The target is a tautomerase cis-CaaD-like domain-containing protein from Rhizoctonia solani.

Target sequence: MCNSSSVERVAEKEISTSWAIHKNVLNWAKFLSTRTTSHFTHSCQSSTTMPMHRIYVTPGLYSPTEKQALASAITKIYQSFGLPAFYVLVFFIDLPKESYYIGGESNGNFVRFNVQHIARAFPDKEHKLKFMEIYENSLKPFTADKGVDWEVNVDEADPLMWTTNGLAPPAPGSEGEKLWVSLNKAVPFEGPSFRDITE

Starting nanobody, numbered sequentially along the chain: QLQLVESGGGLVQPGGSLRLSCEASGFTFEINVDYWYRQAPGKQRELVAFIDIVFGTSYADSVKGRFTISRDNAKNTVYLQMNSLRPEDTAIYYCAKSIILDDKDHEYWGKGTPVTVSS

Modelled complex:
């Protein structure tokens, strides 16, 4: 579903901000326009990016407007931690009642969130629980307030096994990540990727 | 109004230590990412470390094990403890903060504090 391998990094010629920052000192980030990268691991044209959210739901439980609002709410969580918006994939997987069973019974009032993280990992119990709190708060209008039952789980995947547009994604917080935030797409970039992080 | 001020830079011998501080004022938002970057003369700016409340700390390989980022929320201050300093750590160090304002991400930068590691 999401599977990735390393990529080549190449020169980046322009940056624009995707984060709206106080204008005085911070406009210099828009000024940084040129980078060169040398890593290569193009392995597929279309890549799964992180974080991926598979949302299993019965048709009609969420209107198209509700689906858009939920996808936007989820995306904003990760943008607040400096991830590009296009990293956030939200898939609504509509399952008719004859394909959706909870406790052995057909159910139209249950939502299952399967979440995969690659670009960021959790260091310990406290950070995991804080994420779950933030995530559940974002879901509340679509779950508790809607009167459905739901379940969430989060998996962590190996970022060395991840590419997008055939590129090894830039290291967290790096200039390459900021470039991808500003352009909202995967392009060649200069500087470290996940393959340059020792673990 | 929103302001980041670095301090604690200076001249230090190889093997020495420095502690950088980044005091933030005017920030009222709970979810944010705090960064330290550095830029040596003639080089691109590079990430040194970052910290946030969900994913914790991250370090560039070149400083891992020698530098420690930490945060004192009561003082609204982020620290970078730099140990076992090397000449290649010579740079201007910048703190930056990513915040959410009006449902949009904002990034704010300090002016920088110079660090020189030399005999």
């Amino acid at each position: 579903m999401c599977n990735s391998s390393s990529v080549e990094r190449v020169a980046e010629k322009e940056i624009s901000t995707s984060w709206a920052i106080h204008k005085n000192v911070l406009n210099w980030a828009k000024f940084l326009s040129t980078r060169t990268t040398s890593h290569f691991t193009h392995s597929c044209q279309s890549s799964t990016t992180m974080p991926m959210h598979r949302i299993y739901v019965t048709p009609g439980l969420y209107s198209p407007t509700e689906k858009q609002a939920l996808a936007s709410a989820i995306t904003k969580i990760y943008q607040s931690f400096g991830l590009p918006a296009f990293y956030v994939l939200v898939f609504f997987i509509d399952l008719p009642k004859e394909s959706y069973y909870i406790g052995g019974e057909s159910n139209g009032n249950f939502v299952r969130f399967n979440v995969q993280h690659i670009a960021r990992a959790f260091p310990d119990k406290e950070h995991k629980l804080k994420f779950m709190e933030i995530y559940e708060n974002s879901l509340k209008p679509f779950t508790a307030d809607k009167g459905v039952d739901w379940e969430v789980n989060v998996d962590e995947a190996d970022p060395l096994m991840w590419t997008t547009n055939g590129l090894a994604p830039p290291a967290p917080g790096s200039e390459g990540e900021k470039l991808w935030v500003s352009l909202n797409k995967a392009v060649p970039f200069e500087g470290p990727s996940f393959r340059d992080i020792t673990e | 109004q929103l302001q980041l001020v670095e301090s604690g830079g200076g001249l230090v011998q190889p093997g020495g230590s420095l502690r950088l501080s980044c005091e933030a004022s005017g920030f009222t938002f709970e979810i944010n990412v705090d960064y330290w970057y550095r830029q040596a003369p003639g080089k691109q700016r590079e990430l040194v470390a970052f910290i946030d409340i969900v994913f914790g700390t991250s370090y560039a390989d070149s400083v891992k094990g020698r530098f420690t980022i930490s945060r004192d929320n009561a003082k609204n201050t982020v620290y970078l403890q730099m140990n076992s300093l090397r000449p290649e750590d010579t740079a201007i160090y910048y703190c930056a903060k990513s915040i959410i304002l009006d449902d949009k991400d904002h990034e704010y930068w300090g002016k920088g504090t110079p660090v020189t590691v030399s005999s």

All structures and effects of replacements described here come from computational prediction, not from measurement.

What happens with Y to W at position 108, where the binder's CDR3 tyrosine has no steady contact with the target?

Prediction: The variant ranks lower than the starting design, which remains the incumbent, or best design so far. It cannot be placed reliably on the target, and the contacts do not explain why.

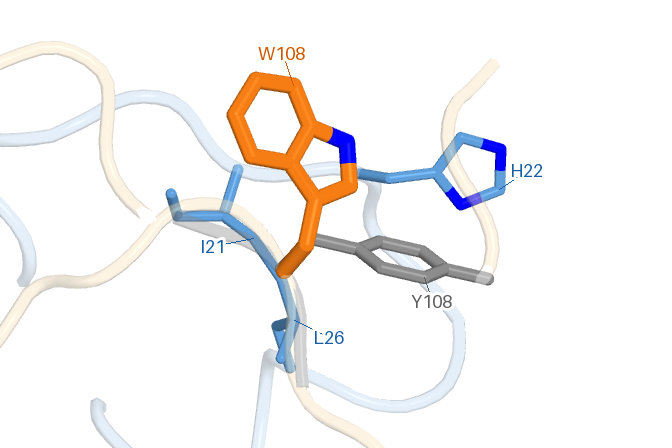
Y to W at position 108 is overlaid on the incumbent's pose, with the old side chain gray, the new one orange and target I21, H22 and L26 blue. Only one of the repeated predictions is pictured each time, with dashes for its possible hydrogen bonds; only those that persist from model to model count as bonds in the text.

Binder I53, in CDR2, rests against target K130. What does I to V at position 53 do?

Prediction: The replacement is predicted to be damaging, and no dependable binding pose emerges. Valine is one carbon smaller and may fall short of the lysine's nonpolar stem.

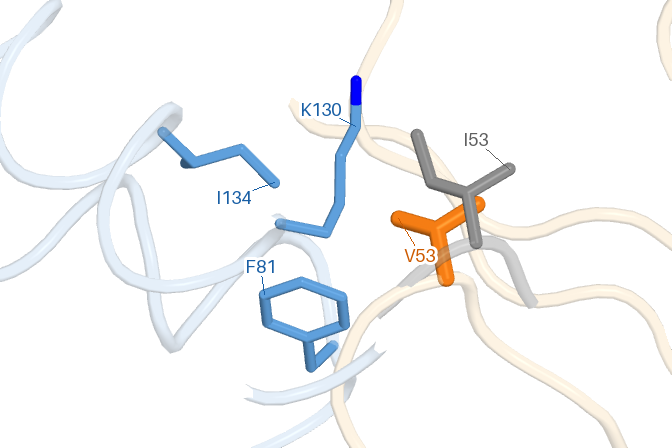
I to V at position 53 is shown with target F81, K130 and I134.

How does E to G at position 107 fare, given that this CDR3 glutamate only grazes target A20?

Prediction: Predicted affinity is lower, and the binder's placement becomes uncertain. So faint a contact explains little, though glycine may loosen the loop or remove a useful charge.

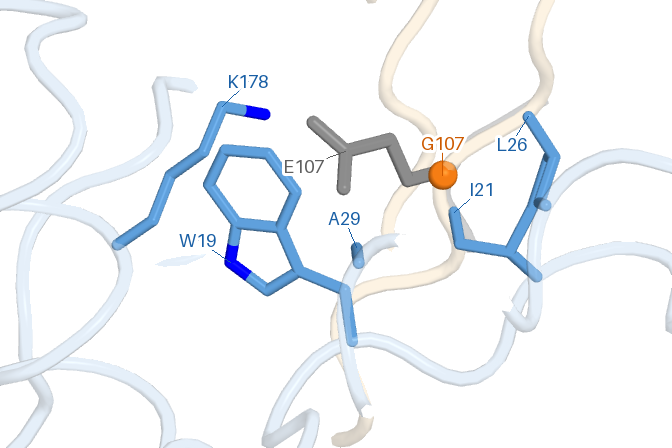
E to G at position 107 is overlaid on the incumbent's pose, with target W19, I21 and K178.

In CDR2, binder D52 lies against F81 on a target helix. What follows from D to E at position 52?

Prediction: This variant is predicted to bind more weakly, with no clear pose. The charge is unchanged, so the extra length may be what fits poorly beside the ring.

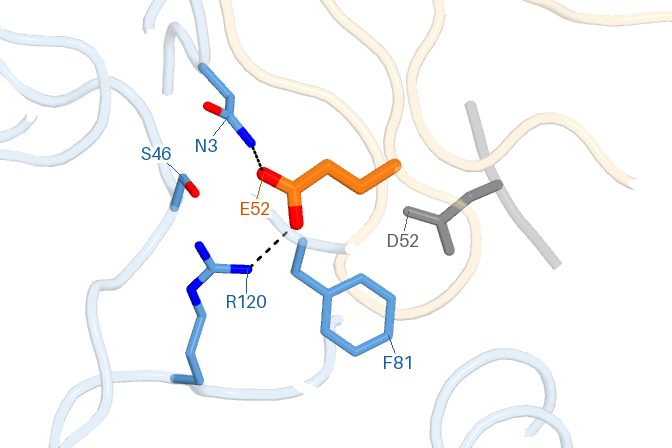
D to E at position 52 appears with target F81 and R120.

What about I to P at position 31, a CDR1 site that also touches target F81?

Prediction: Proline is predicted to be harmful, and its contacts cannot be assigned with confidence. It restricts the backbone and has less reach than isoleucine, which could spoil the nonpolar fit.

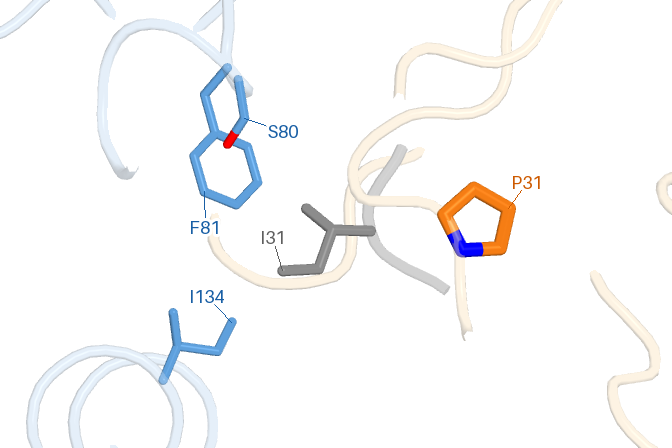
I to P at position 31 is drawn with target S80, F81 and I134.

Binder D103, in CDR3, forms a salt bridge with target K76. What is the effect of D to Q at position 103?

Prediction: The variant ranks lower and lacks a reliable pose. Neutral glutamine can form hydrogen bonds but cannot balance the lysine's positive charge, a likely reason for the loss.

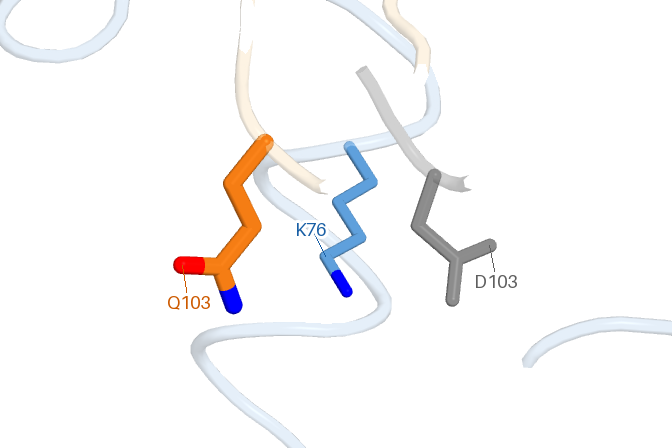
D to Q at position 103 is overlaid on the incumbent's pose, with target K76.

What comes of V to E at position 33, where the CDR1 valine presses against target F81?

Prediction: Weaker binding is predicted, and the geometry of the complex is left in doubt. Glutamate prefers water or a positive partner, so burying it against a nonpolar ring is probably costly.

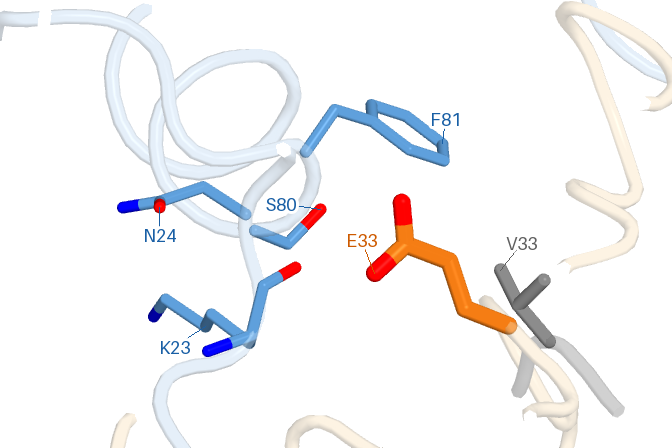
V to E at position 33 is shown with target K23, N24, S80 and F81.

Binder D105, in CDR3, only brushes target S18 through I21, Q79 and S80. How does D to Q at position 105 compare?

Prediction: Predicted affinity is much higher, and this variant becomes the incumbent. Binder Q105 lies against target Q79 and hydrogen-bonds to its backbone. The pose shifts, bringing binder I100 against target Q79 and binder D103 into snugger contact with target K76. Glutamine is longer than aspartate and can donate hydrogen bonds, which probably helps it engage this helix.

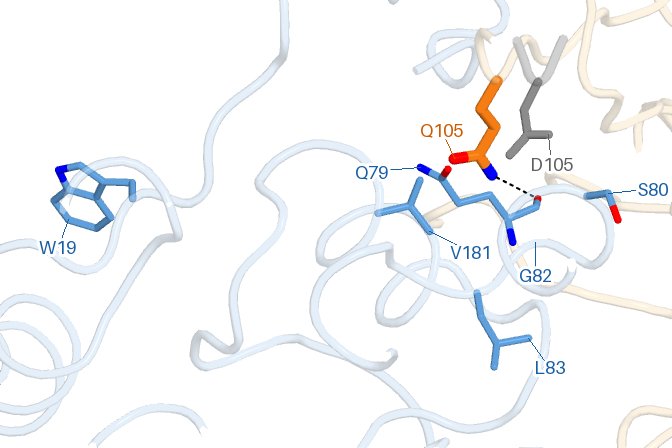
D to Q at position 105 appears with target Q79, S80, L83 and V181.

With the binder's CDR3 isoleucine now touching target Q79 and S80, what does I to F at position 100 bring?

Prediction: It ranks lower than the new incumbent. Phenylalanine keeps both contacts and reaches target K76, but the pose moves. In the binder's framework, Y37 loses its hydrogen bond to the backbone of target G173, and R45 its salt bridge with target E175. Binder D103 also loses its packing against target K76. The rigid ring seems to gain a local contact at the expense of the wider fit.

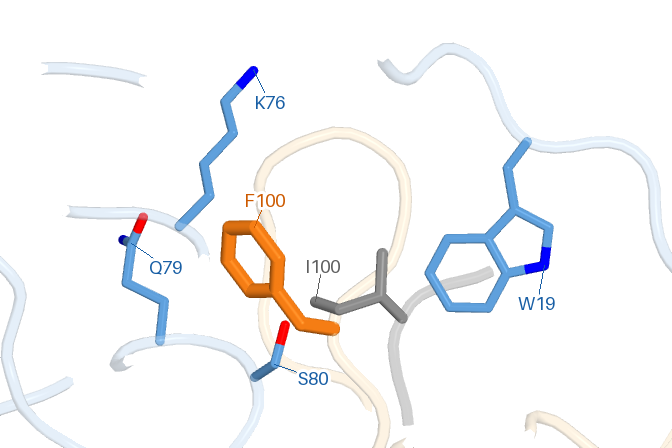
I to F at position 100 is drawn with target K76, Q79 and S80, the incumbent laid onto the variant's pose.

Binder Y35, in CDR1, leans on target K178. What happens with Y to M at position 35?

Prediction: The replacement is predicted to be very damaging, leaving no trustworthy pose. The flat ring may give the lysine a supporting surface that flexible methionine cannot supply.

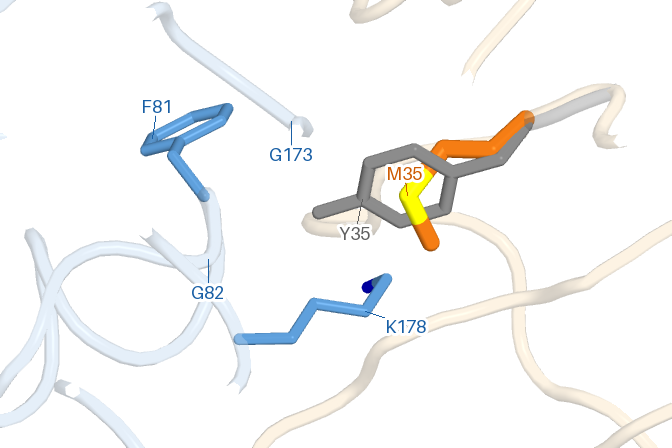
Y to M at position 35 is overlaid on the incumbent's pose, with target F81, G173 and K178.

In the incumbent, E107 of CDR3 lies along target K178 and forms a salt bridge with it. How does E to D at position 107 fare?

Prediction: Predicted affinity is far lower, and the binder has no well-defined placement. Aspartate keeps the charge but may be too short to pair with the lysine. Together with the glycine variant, this suggests that reach matters here.

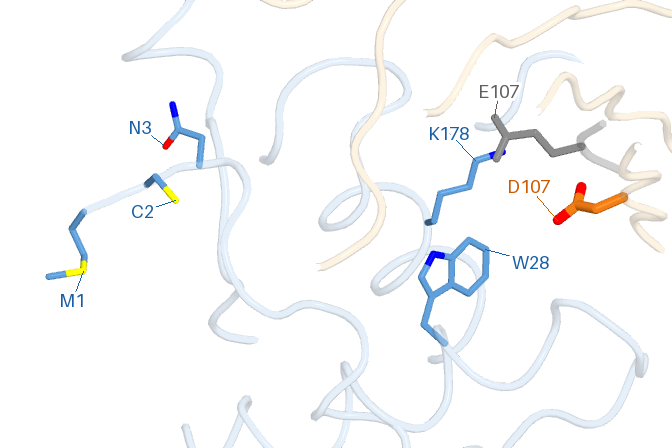
E to D at position 107 is shown with target W28 and K178.

What about I to L at position 31, where the CDR1 isoleucine now contacts target F81 and I134?

Prediction: Leucine is predicted to be advantageous and joins Q105 in the incumbent. It keeps both contacts and adds target S80, while elsewhere binder D61 meets target I197. Branching farther from the backbone probably fits this helical surface better while preserving nonpolar character.

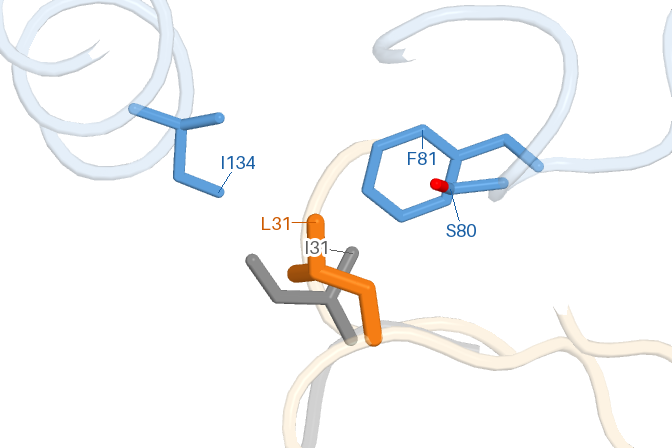
I to L at position 31 appears with target S80, F81 and I134.

Binder N32, in CDR1, makes only glancing contact with target S80 and F81. What follows from N to Y at position 32?

Prediction: The variant is predicted to bind much more weakly, and its pose is unresolved. The light contacts do not account for so large a drop, though a bulky ring might disturb the loop carrying binder L31 and V33.

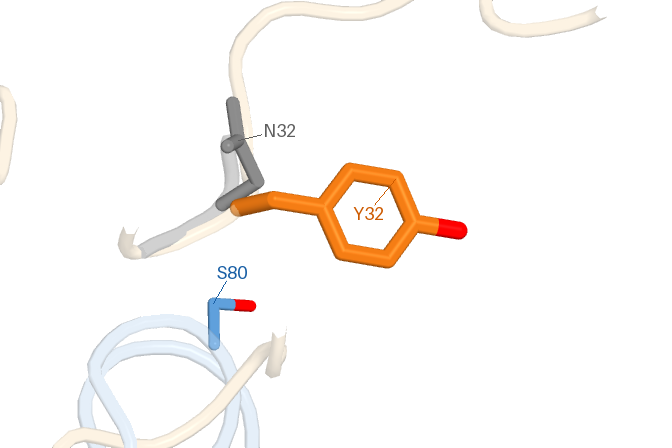
N to Y at position 32 is overlaid on the incumbent's pose, with target S80.

What does V to Y at position 54 do, where the CDR2 valine nestles among target F81, F122 and F131?

Prediction: This variant ranks far lower and yields no convincing pose. The cluster of phenylalanines appears to suit a compact nonpolar side chain, with little room for tyrosine's ring and polar hydroxyl.

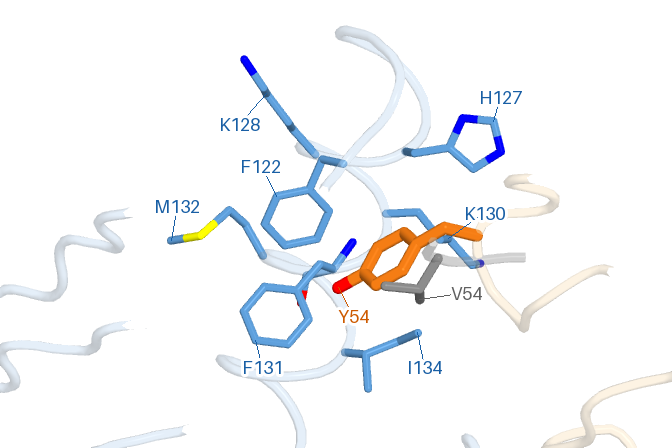
V to Y at position 54 is overlaid on the incumbent's pose, with target F122, H127, K130 and F131.

Binder I100, in CDR3, still rests on target Q79 and S80. What is the effect of I to L at position 100?

Prediction: The variant is predicted to bind more tightly and becomes the incumbent. Leucine retains those contacts and reaches target K76, while binder Q105 gains a further hydrogen bond to target Q79 and a contact with target V181. Phenylalanine touches the same target residues, so leucine's advantage may lie in reaching them without displacing the binder.

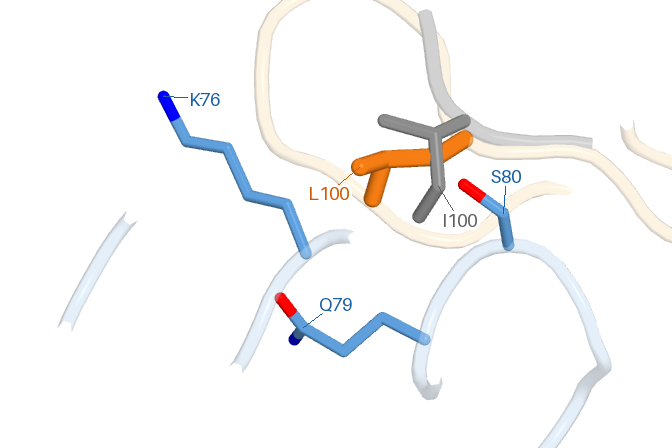
I to L at position 100 is drawn with target K76, Q79 and S80.

The best design overall carries D to Q at position 105, I to L at position 31 and I to L at position 100. It ranks far higher than the start, and its interface is predicted with confidence.

Final sequence: QLQLVESGGGLVQPGGSLRLSCEASGFTFELNVDYWYRQAPGKQRELVAFIDIVFGTSYADSVKGRFTISRDNAKNTVYLQMNSLRPEDTAIYYCAKSILLDDKQHEYWGKGTPVTVSS

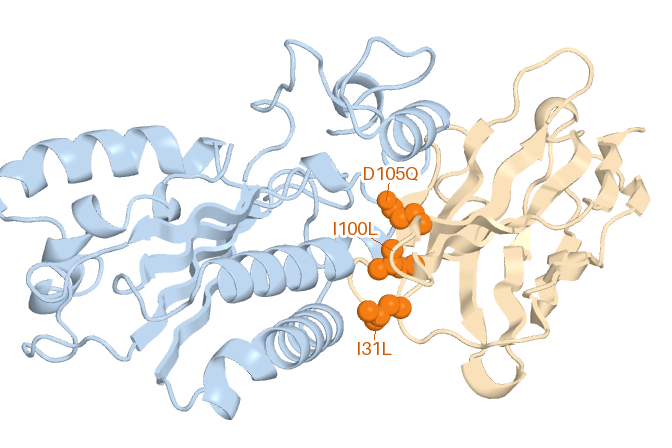
The whole final complex is shown with the target pale blue, the binder pale orange and the side chains that differ from the start as orange spheres.

What does this target want from a binder?

The predictions favor a closely fitted, largely nonpolar surface around target F81, formed by binder L31, V33, D52, I53, V54 and F55 and extending to target F122, F131 and I134. Along target K76 to S80, they favor leucine at binder position 100, a negative charge at 103 and a hydrogen-bonding glutamine at 105. At target K178, they prefer tyrosine at binder position 35 and the full reach of glutamate at 107.

Other modelled contacts are untested by replacement. Binder Y37 hydrogen-bonds to target G173 and K178, binder F50 covers target P172 and G173, and binder E30 and R45 form salt bridges with target K130 and E175, respectively.

Within the binder, the predictions argue against introducing large rings at 32, 54 or 100, proline at 31, a negative charge at 33 or tryptophan at 108. They also disfavor shortening the side chain at 53 or 107, or lengthening it at 52, even by a single carbon.